Mutations in a minibinder against an MBG domain-containing protein

The target was an MBG domain-containing protein from Secundilactobacillus silagincola, possibly a single domain of it. Its site combined a strand open to backbone pairing with neighboring loops and hydrophobic side chains.

Target sequence: QFNVKLSTGLVAPKWQAEDFDLSGITSANVGSSVIKLSDTGLQKLQKANPNYTIESANVTDGQFHITAAPVTIIAPTLTKSYDGQSYTGNDNQAKVVGQQAAKLNYSLTDLSQDTNVQTNGYAITVQLGDNPNYNVKTV

Starting binder, 76 residues: MSKFSDEEKDEKMKKVLEKAKKRGFDLEESISGGSDARVDPEFFKEFLEDLKEILGLPPNTSVSETLKRALKYIMR

Computed backbone of the complex, before any changes:
């Protein structure tokens, strides 16, 4: 939100791009940034309101938000053969539901023990790496 | 660098801004209306690259400068 909040009784001038200081927006990654009036914007506001003294401390900064995309990773169920070899399911990837975005950082780990008949598959666990631009849910 | 005529820039800018608006990001309304934009980073990166191409900005133009140039074009 780039909007500058004005106190009751102030007149909003016709804003132009130069009236805003966008230097706080430095990244396209998840985060929040502060948007300010530039010196030009403050002067324009002061000219529109000659009976007031307008200073930067009297102006509420705007906010700009880039928010994490929600995604869900569904771990596969894989069948382990009793011959001790590699597991036999579709082991290349879990299913990713939600925003079809860049590759997520995760791995699949078999944390099951051979002592139990997990007869319909392995206990496959998703191990998340760093995914700062996503709100990841595992199932 | 952009080689587009003024008419080509207007049409391309309109399309890019409408695409963003459909995703809930209205650059001009965010300035004037105070609505929160909820965009994912991958779309926003694509949006910035489109703006650079349309406006003829260097590929390494910062996020803030790219948005400022787009706003200047919109509010001209």
């Amino acid at each position: 939100q780039f909007n500058v909040k004005l106190s009751t009784g102030l007149v909003a001038p016709k804003w132009q791009a130069e009236d805003f200081d966008l230097s706080g927006i430095t990244s396209a990654n998840v985060g929040s940034s502060v948007i300010k009036l530039s010196d030009t914007g403050l002067q324009k506001l002061q000219k529109a309101n000659p009976n007031y003294t307008i200073e930067s401390a009297n102006v509420t900064d705007g906010q700009f938000h880039i928010t994490a995309a929600p995604v869900t990773i569904i771990a596969p169920t894989l069948t382990k053969s009793y011959d001790g070899q590699s597991y036999t399911g579709n082991d290349n990837q879990a299913k990713v539901v939600g925003q079809q975005a860049a590759k997520l950082n995760y791995s699949l780990t078999d944390l099951s023990q051979d002592t139990n008949v997990q007869t319909n598959g392995y206990a496959i666990t998703v191990q998340l790496g760093d995914n700062p631009n996503y709100n990841v849910k595992t199932v | 660098m952009s080689k587009f005529s003024d008419e080509e820039k207007d049409e391309k800018m309109k399309k890019v801004l409408e695409k963003a608006k459909k995703r809930g990001f209205d650059l001009e309304e965010s300035i004037s209306g105070g609505s929160d934009a909820r965009v994912d980073p991958e779309f926003f990166k694509e949006f910035l690259e489109d703006l650079k191409e349309i406006l003829g900005l260097p590929p390494n133009t910062s996020v803030s400068e790219t948005l400022k140039r787009a706003l200047k074009y919109i509010m001209r």

In the starting model, binder V39 paired with the backbone of target T67, while the binder's third helix lay against target A28, F64 and I66. Its fourth helix ran from target I25 toward F2 and A17. Every structure and binding outcome here came from computation, not experiment. Each trial mutated the running best, initially the starting binder, and mutations were carried forward only where stated.

1. I31P, R38M, P41D and V63I replaced residues that had touched target F2 and F20; T67, lightly; V30, I66 and N133; and I25 to S27, respectively. The predicted effect was strongly negative. Binder P31 met only target Q1, and binder D41 gained hydrogen bonds to the target backbone but left I66 and N133. Lost nonpolar packing may have outweighed the new bonds.

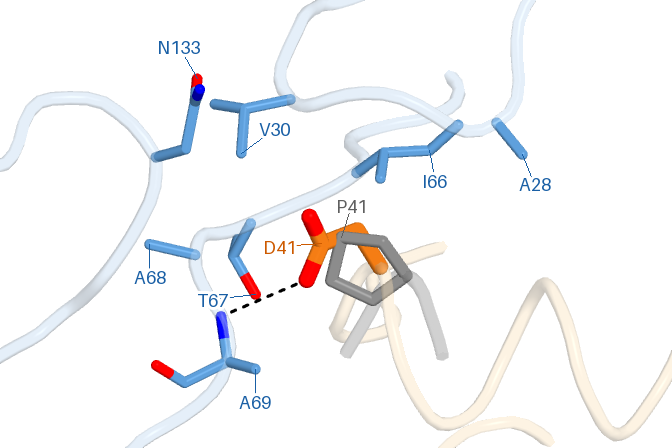
P41D near target V30, I66, T67 and N133, with the old side chain gray, the new one orange and target residues blue. These views use one predicted model apiece and draw its polar contacts as dashes; a bond that most other predictions lack is treated as absent in the text.

2. R38K changed an arginine that grazed target T67, and V63K a valine resting on target I25 to S27. Predicted binding was essentially unchanged. Binder K38 still brushed target T67, and binder K63 lay along target T26 to A28, where its charge could presumably remain solvated.

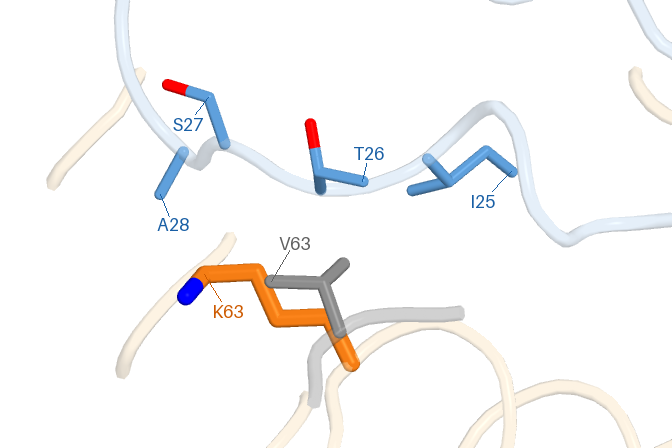
V63K beside target I25 to A28.

3. D36G and D40E replaced aspartates in marginal contact, the first with target H65 and the second with target I66, T67, A69 and Q99. The pair was computed to be favorable and became the running best. Binder E40 packed against target A69, and binder S30 gained a backbone hydrogen bond with target Q63. Glutamate's reach or glycine's flexibility may have helped.

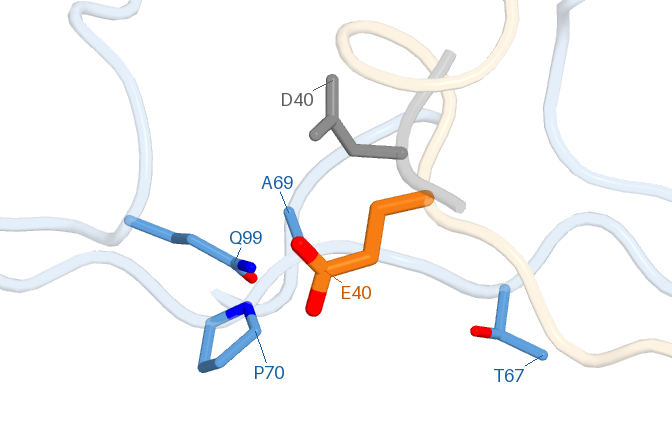
D40E near target T67, A69, P70 and Q99.

4. F43N and F44A removed rings that had, respectively, skimmed target Q100 and packed against target A28, F64 and I66. The predicted effect was neutral. Binder A44 retained only target I66, and binder N43 had no persistent partner. Both rings thus appeared dispensable, despite the packing at position 44.

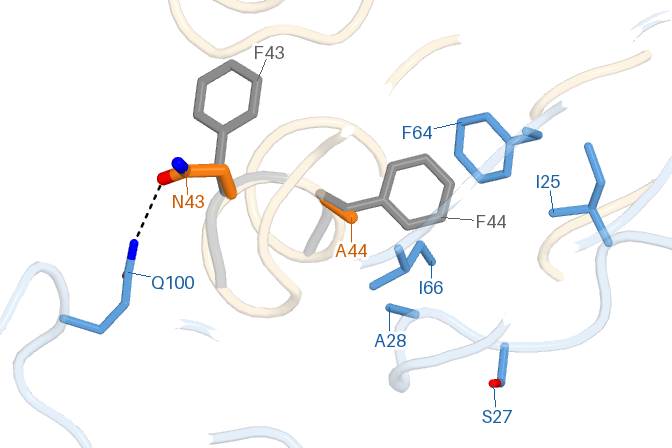
F44A and F43N with target A28, F64, I66 and Q100.

5. E42Q altered a glutamate that touched target Q100 and hydrogen-bonded to target Y134, while E46S altered one without stable contacts. Computed binding stayed about level. Binder Q42 rested on target A101 instead, suggesting that neither charge was essential.

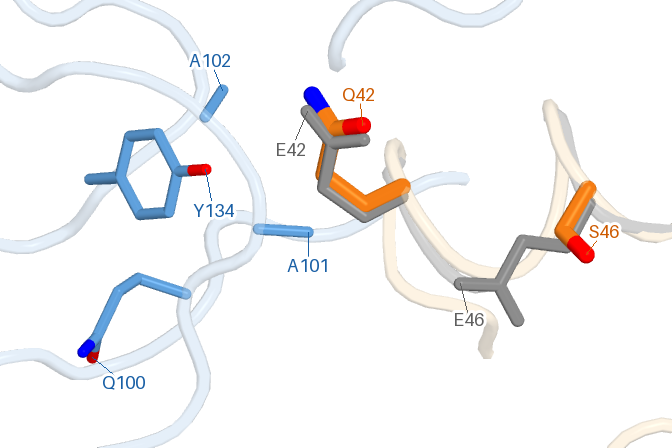
E42Q and E46S with target Q100, A101 and Y134.

6. R23Y, I31L, E40D and M75L were combined. Binder R23 had no regular contact, whereas the other positions touched target F2, F20, L22 and I35; A69; and F2, W15 to A17 and F20, respectively. The set was computed to be highly unfavorable. Binder L31 lost target L22, binder D40 scarcely reached target A69, and binder L75 kept only target F2 and Q16. Thinner packing across several patches was a plausible cause.

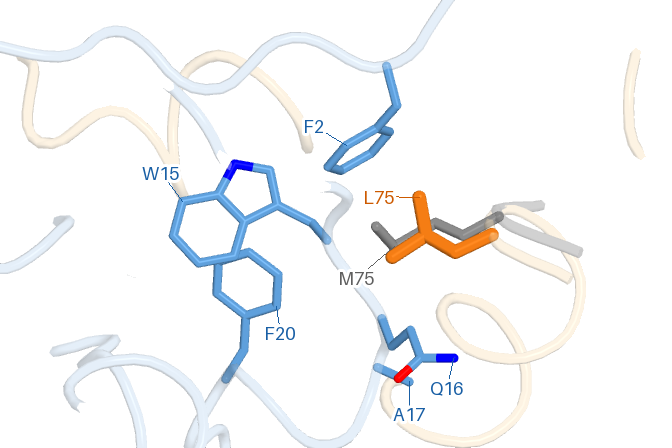
M75L among target F2, W15, Q16, A17 and F20.

7. F25M, R38H, S64R and L67K were introduced together. Binder F25 had touched target F64, and binder R38 target H65 and T67; binder S64 and L67 had held target I25 by backbone hydrogen bonding and packing, respectively. A large negative effect was predicted. The binder could not be placed reliably, so its new contacts were unknown. Positive charges beside hydrophobic target I25 were one possible liability.

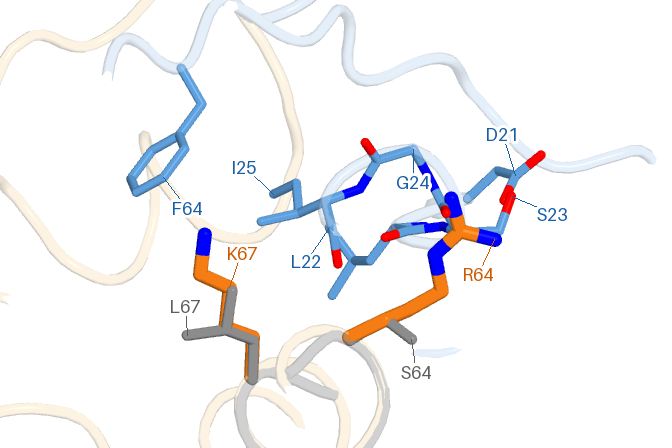
S64R and L67K, overlaid on the earlier design's pose, near target L22, I25 and F64.

8. E28D, I31L, G33S and S64G changed residues that met target F2; F2, F20, L22 and I35; K5 and T60 to G62, faintly; and the I25 backbone, respectively. The predicted effect was sharply negative. Binder G64 preserved the backbone bond, but binder D28 and L31 both left target F2, and binder S33 found no lasting contact. The binder's second helix seemed to have disengaged.

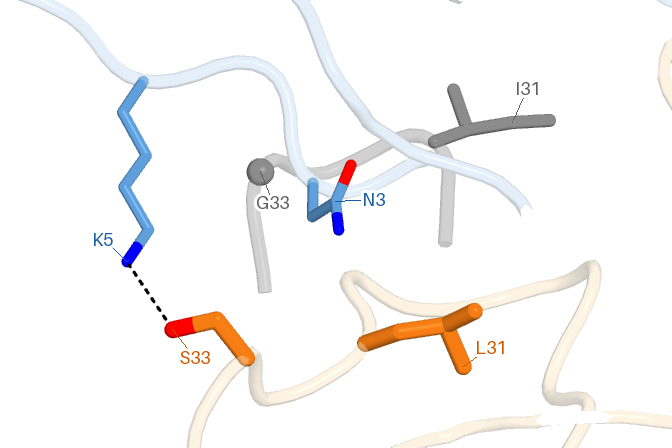
I31L and G33S near target N3 and K5, with the old binder overlaid on the new pose.

9. R23T, R38T, E40G and V63Y replaced an arginine without a steady partner and residues touching target H65 and T67; A69; and I25 to S27. Together they were computed to be very unfavorable. Binder Y63 added target A28, but binder T38 and G40 only grazed target T67. Shortening these side chains probably weakened support along the target strand.

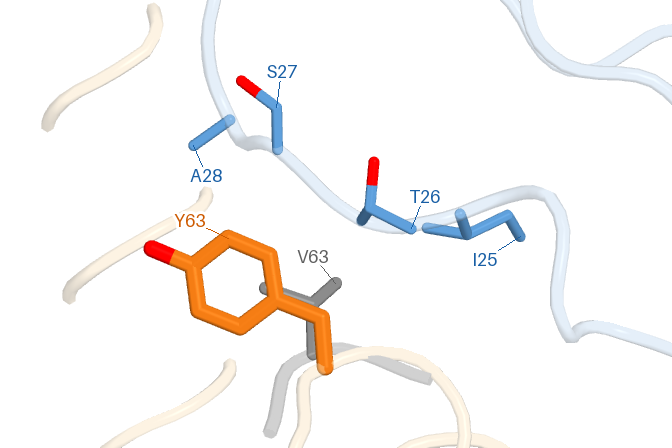
V63Y beside target I25 to A28.

10. I31E replaced the isoleucine against target F2, F20, L22 and I35, and G33T the glycine loosely adjoining target K5 and T60 to G62. Little change in binding was predicted. Neither new residue made stable contact, but binder A37 gained backbone pairing with target Q63. That may have compensated for the lost hydrophobic packing.

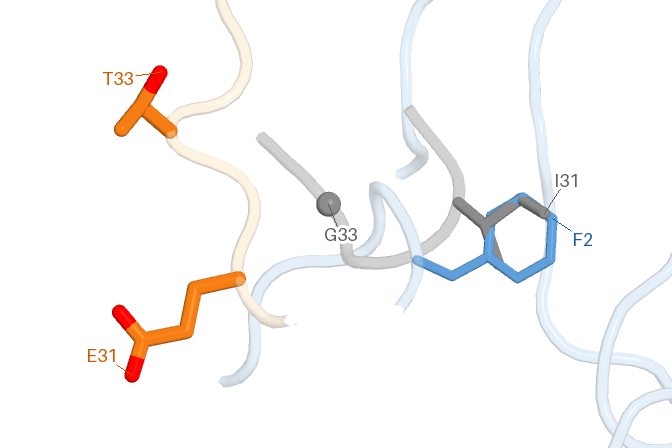
I31E and G33T near target F2, with the old binder overlaid on the new pose.

11. V39N changed a valine that paired with the backbone of target H65 and T67 and packed against target F64 and I66. The accompanying P41V changed a proline on target I66 and N133. The predicted effect was strongly negative. Binder V41 added contacts, while binder N39 kept the pairing but lost the packing. A polar amide likely suited this hydrophobic surface poorly, though binder S64 also lost its bond to target I25.

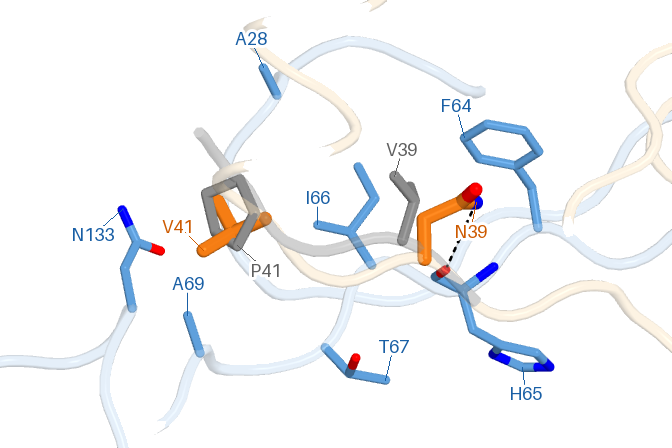
P41V and V39N with target F64 to T67 and N133.

12. R23Q, G36Q, V39W and F44W were tested jointly. Binder R23 lacked steady contact and binder G36 brushed target Q63 and H65, while binder V39 and F44 shared target F64 and I66. The combination was computed to be highly unfavorable. The mutated positions kept their partners, so contacts offered little explanation; two tryptophans on one patch may have been crowded.

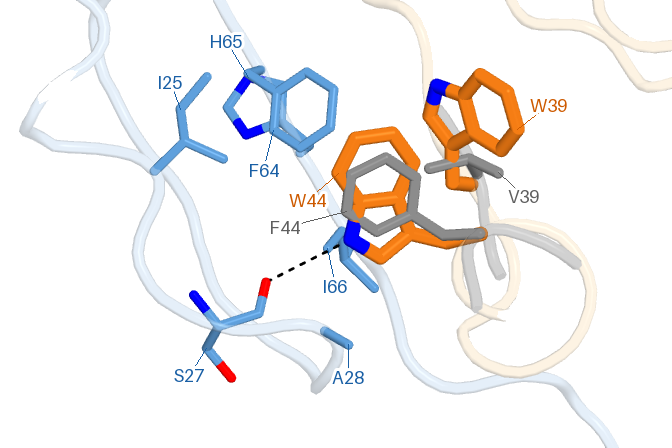
F44W and V39W with target A28, F64, H65 and I66.

13. G33H, S35Y, V39H and K68Y altered the valine paired with the target strand and three residues lightly touching target regions around K5, Q63 and A17. The predicted effect was negative. Binder Y68 gained packing against target A17 and E18, but binder H39 lost both backbone pairing and hydrophobic packing. The loss at the strand probably dominated.

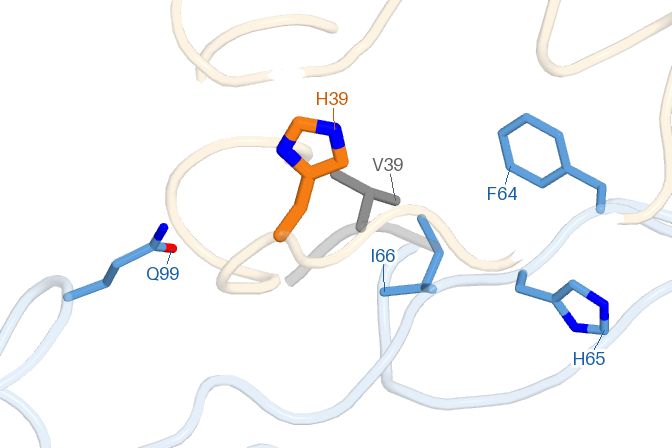
V39H near target F64, H65, I66 and Q99.

14. G33P, G36N, V39I and V63P replaced two glycines, weakly touching the target around K5 and Q63, and two valines, lying on target F64 and I66 and on target I25 to S27. The set was computed to be favorable and became the running best. Binder P33 nestled among target V4, F20, I35, K36, L37 and V59, with a backbone bond to target K5. Binder G34 bonded to the backbone of target T60 and D61, and binder N36 to target H65, while binder I39 and P63 kept the valines' partners. Proline may have filled a largely hydrophobic pocket and stiffened the loop, although no mutation was tested alone.

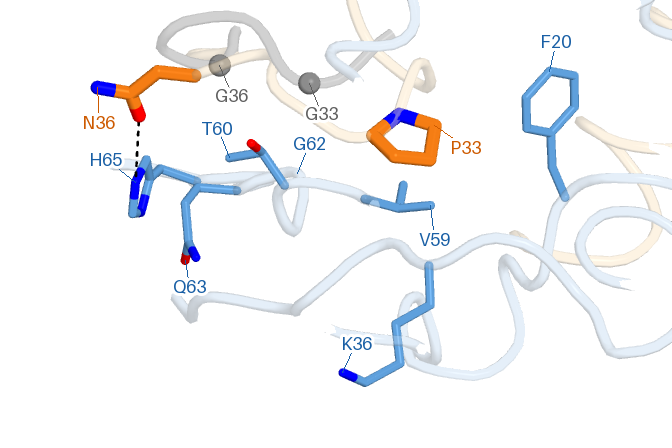
G33P and G36N with target F20, K36, V59, T60 and H65.

15. E28L, I31V, N36D and P41A changed residues contacting target Q1 and F2; F2, F20, L22 and I35; H65; and I66 and N133, respectively. The computed result was about even. Binder L28 and D36 kept their partners, binder V31 retained target F2 and L22, and binder A41 gained a backbone bond with target T67. Enough of the interface apparently survived to absorb the reduced packing.

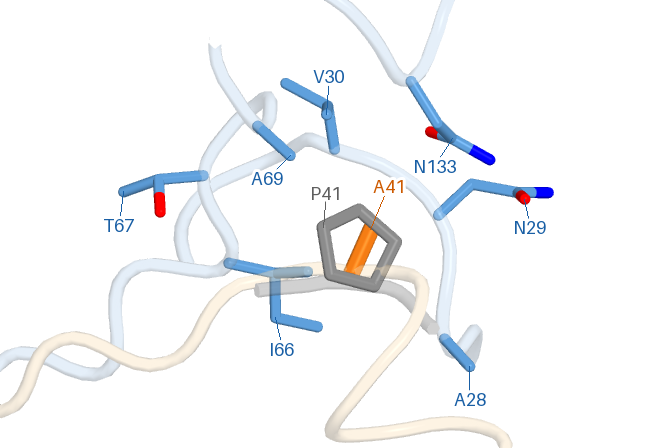
P41A near target N29, I66, T67 and N133.

16. R23L, F25L, F44Y and L71V replaced residues touching target Q99, marginally; F64; I25, A28, F64 and I66; and F2, respectively. A strongly negative effect was predicted. Most local packing persisted, but binder Y44 lost target I25, and binder I31 lost target F20 and I35. Altered packing within the binder might have shifted the interface, though the contacts did not settle the cause.

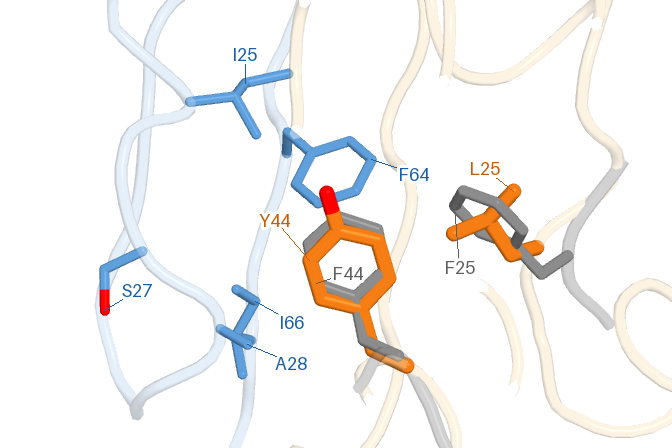
F44Y and F25L with target I25, A28, F64 and I66.

17. I31Y changed the isoleucine on target F2, F20, L22 and I35, and G34K the glycine bonded to the backbone of target T60 and D61. The pair was computed to be unfavorable. Binder Y31 kept only target F20 and I35, and binder K34 lost the backbone bonds. The loop may have needed a conformation most accessible to glycine.

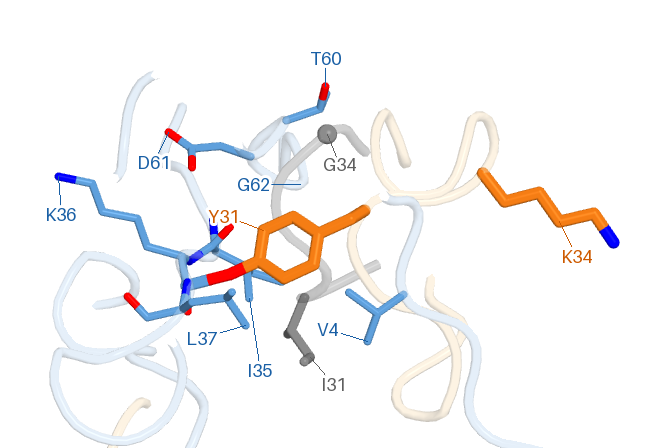
I31Y and G34K near target V4, I35, T60 and D61, with the old binder overlaid on the new pose.

The overall best came from trial 14 and differed from the start by G33P, D36N, V39I, D40E and V63P. Its predicted binding was far better than the starting binder's, and its interface was modelled with confidence.

Final binder: MSKFSDEEKDEKMKKVLEKAKKRGFDLEESISPGSNARIEPEFFKEFLEDLKEILGLPPNTSPSETLKRALKYIMR

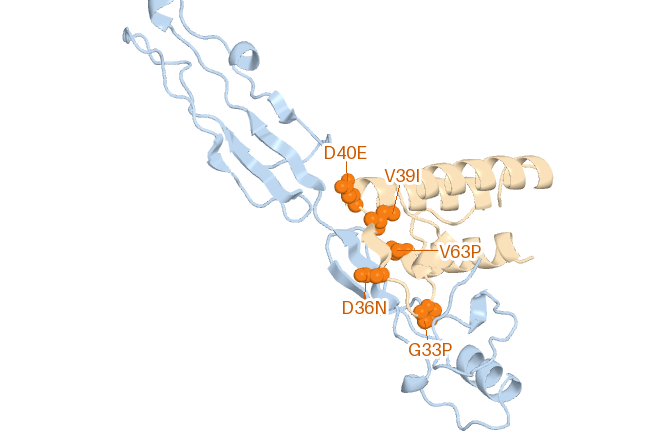
The final complex, with the target pale blue, the binder pale orange and side chains that differ from the start as orange spheres.

The predictions favored a binder whose residues 35 to 39 paired with the backbone of target Q63, H65 and T67, with valine or isoleucine at binder position 39 covering target F64 and I66. The best design also placed binder P33 in the pocket around target V4, F20 and V59, followed by glycine, and extended binder E40 to target A69. Binder S64 and L67 held target I25, while nonpolar binder I31, L71 and M75 covered the region around target F2.

Several binder positions appeared flexible in the predictions: sets containing K38, A41, Q42, A44, K63, or V31 or E31 were neutral. The predictions disfavored sets with polar or bulky residues at binder position 39, larger aromatics at 44, uncharged replacements at 38, lysine at 34, or positive charges at 64 and 67. Every set replacing binder R23 was also strongly disfavored, despite that residue's scant target contact. Because all mutations were made in combination, these preferences remained inferences.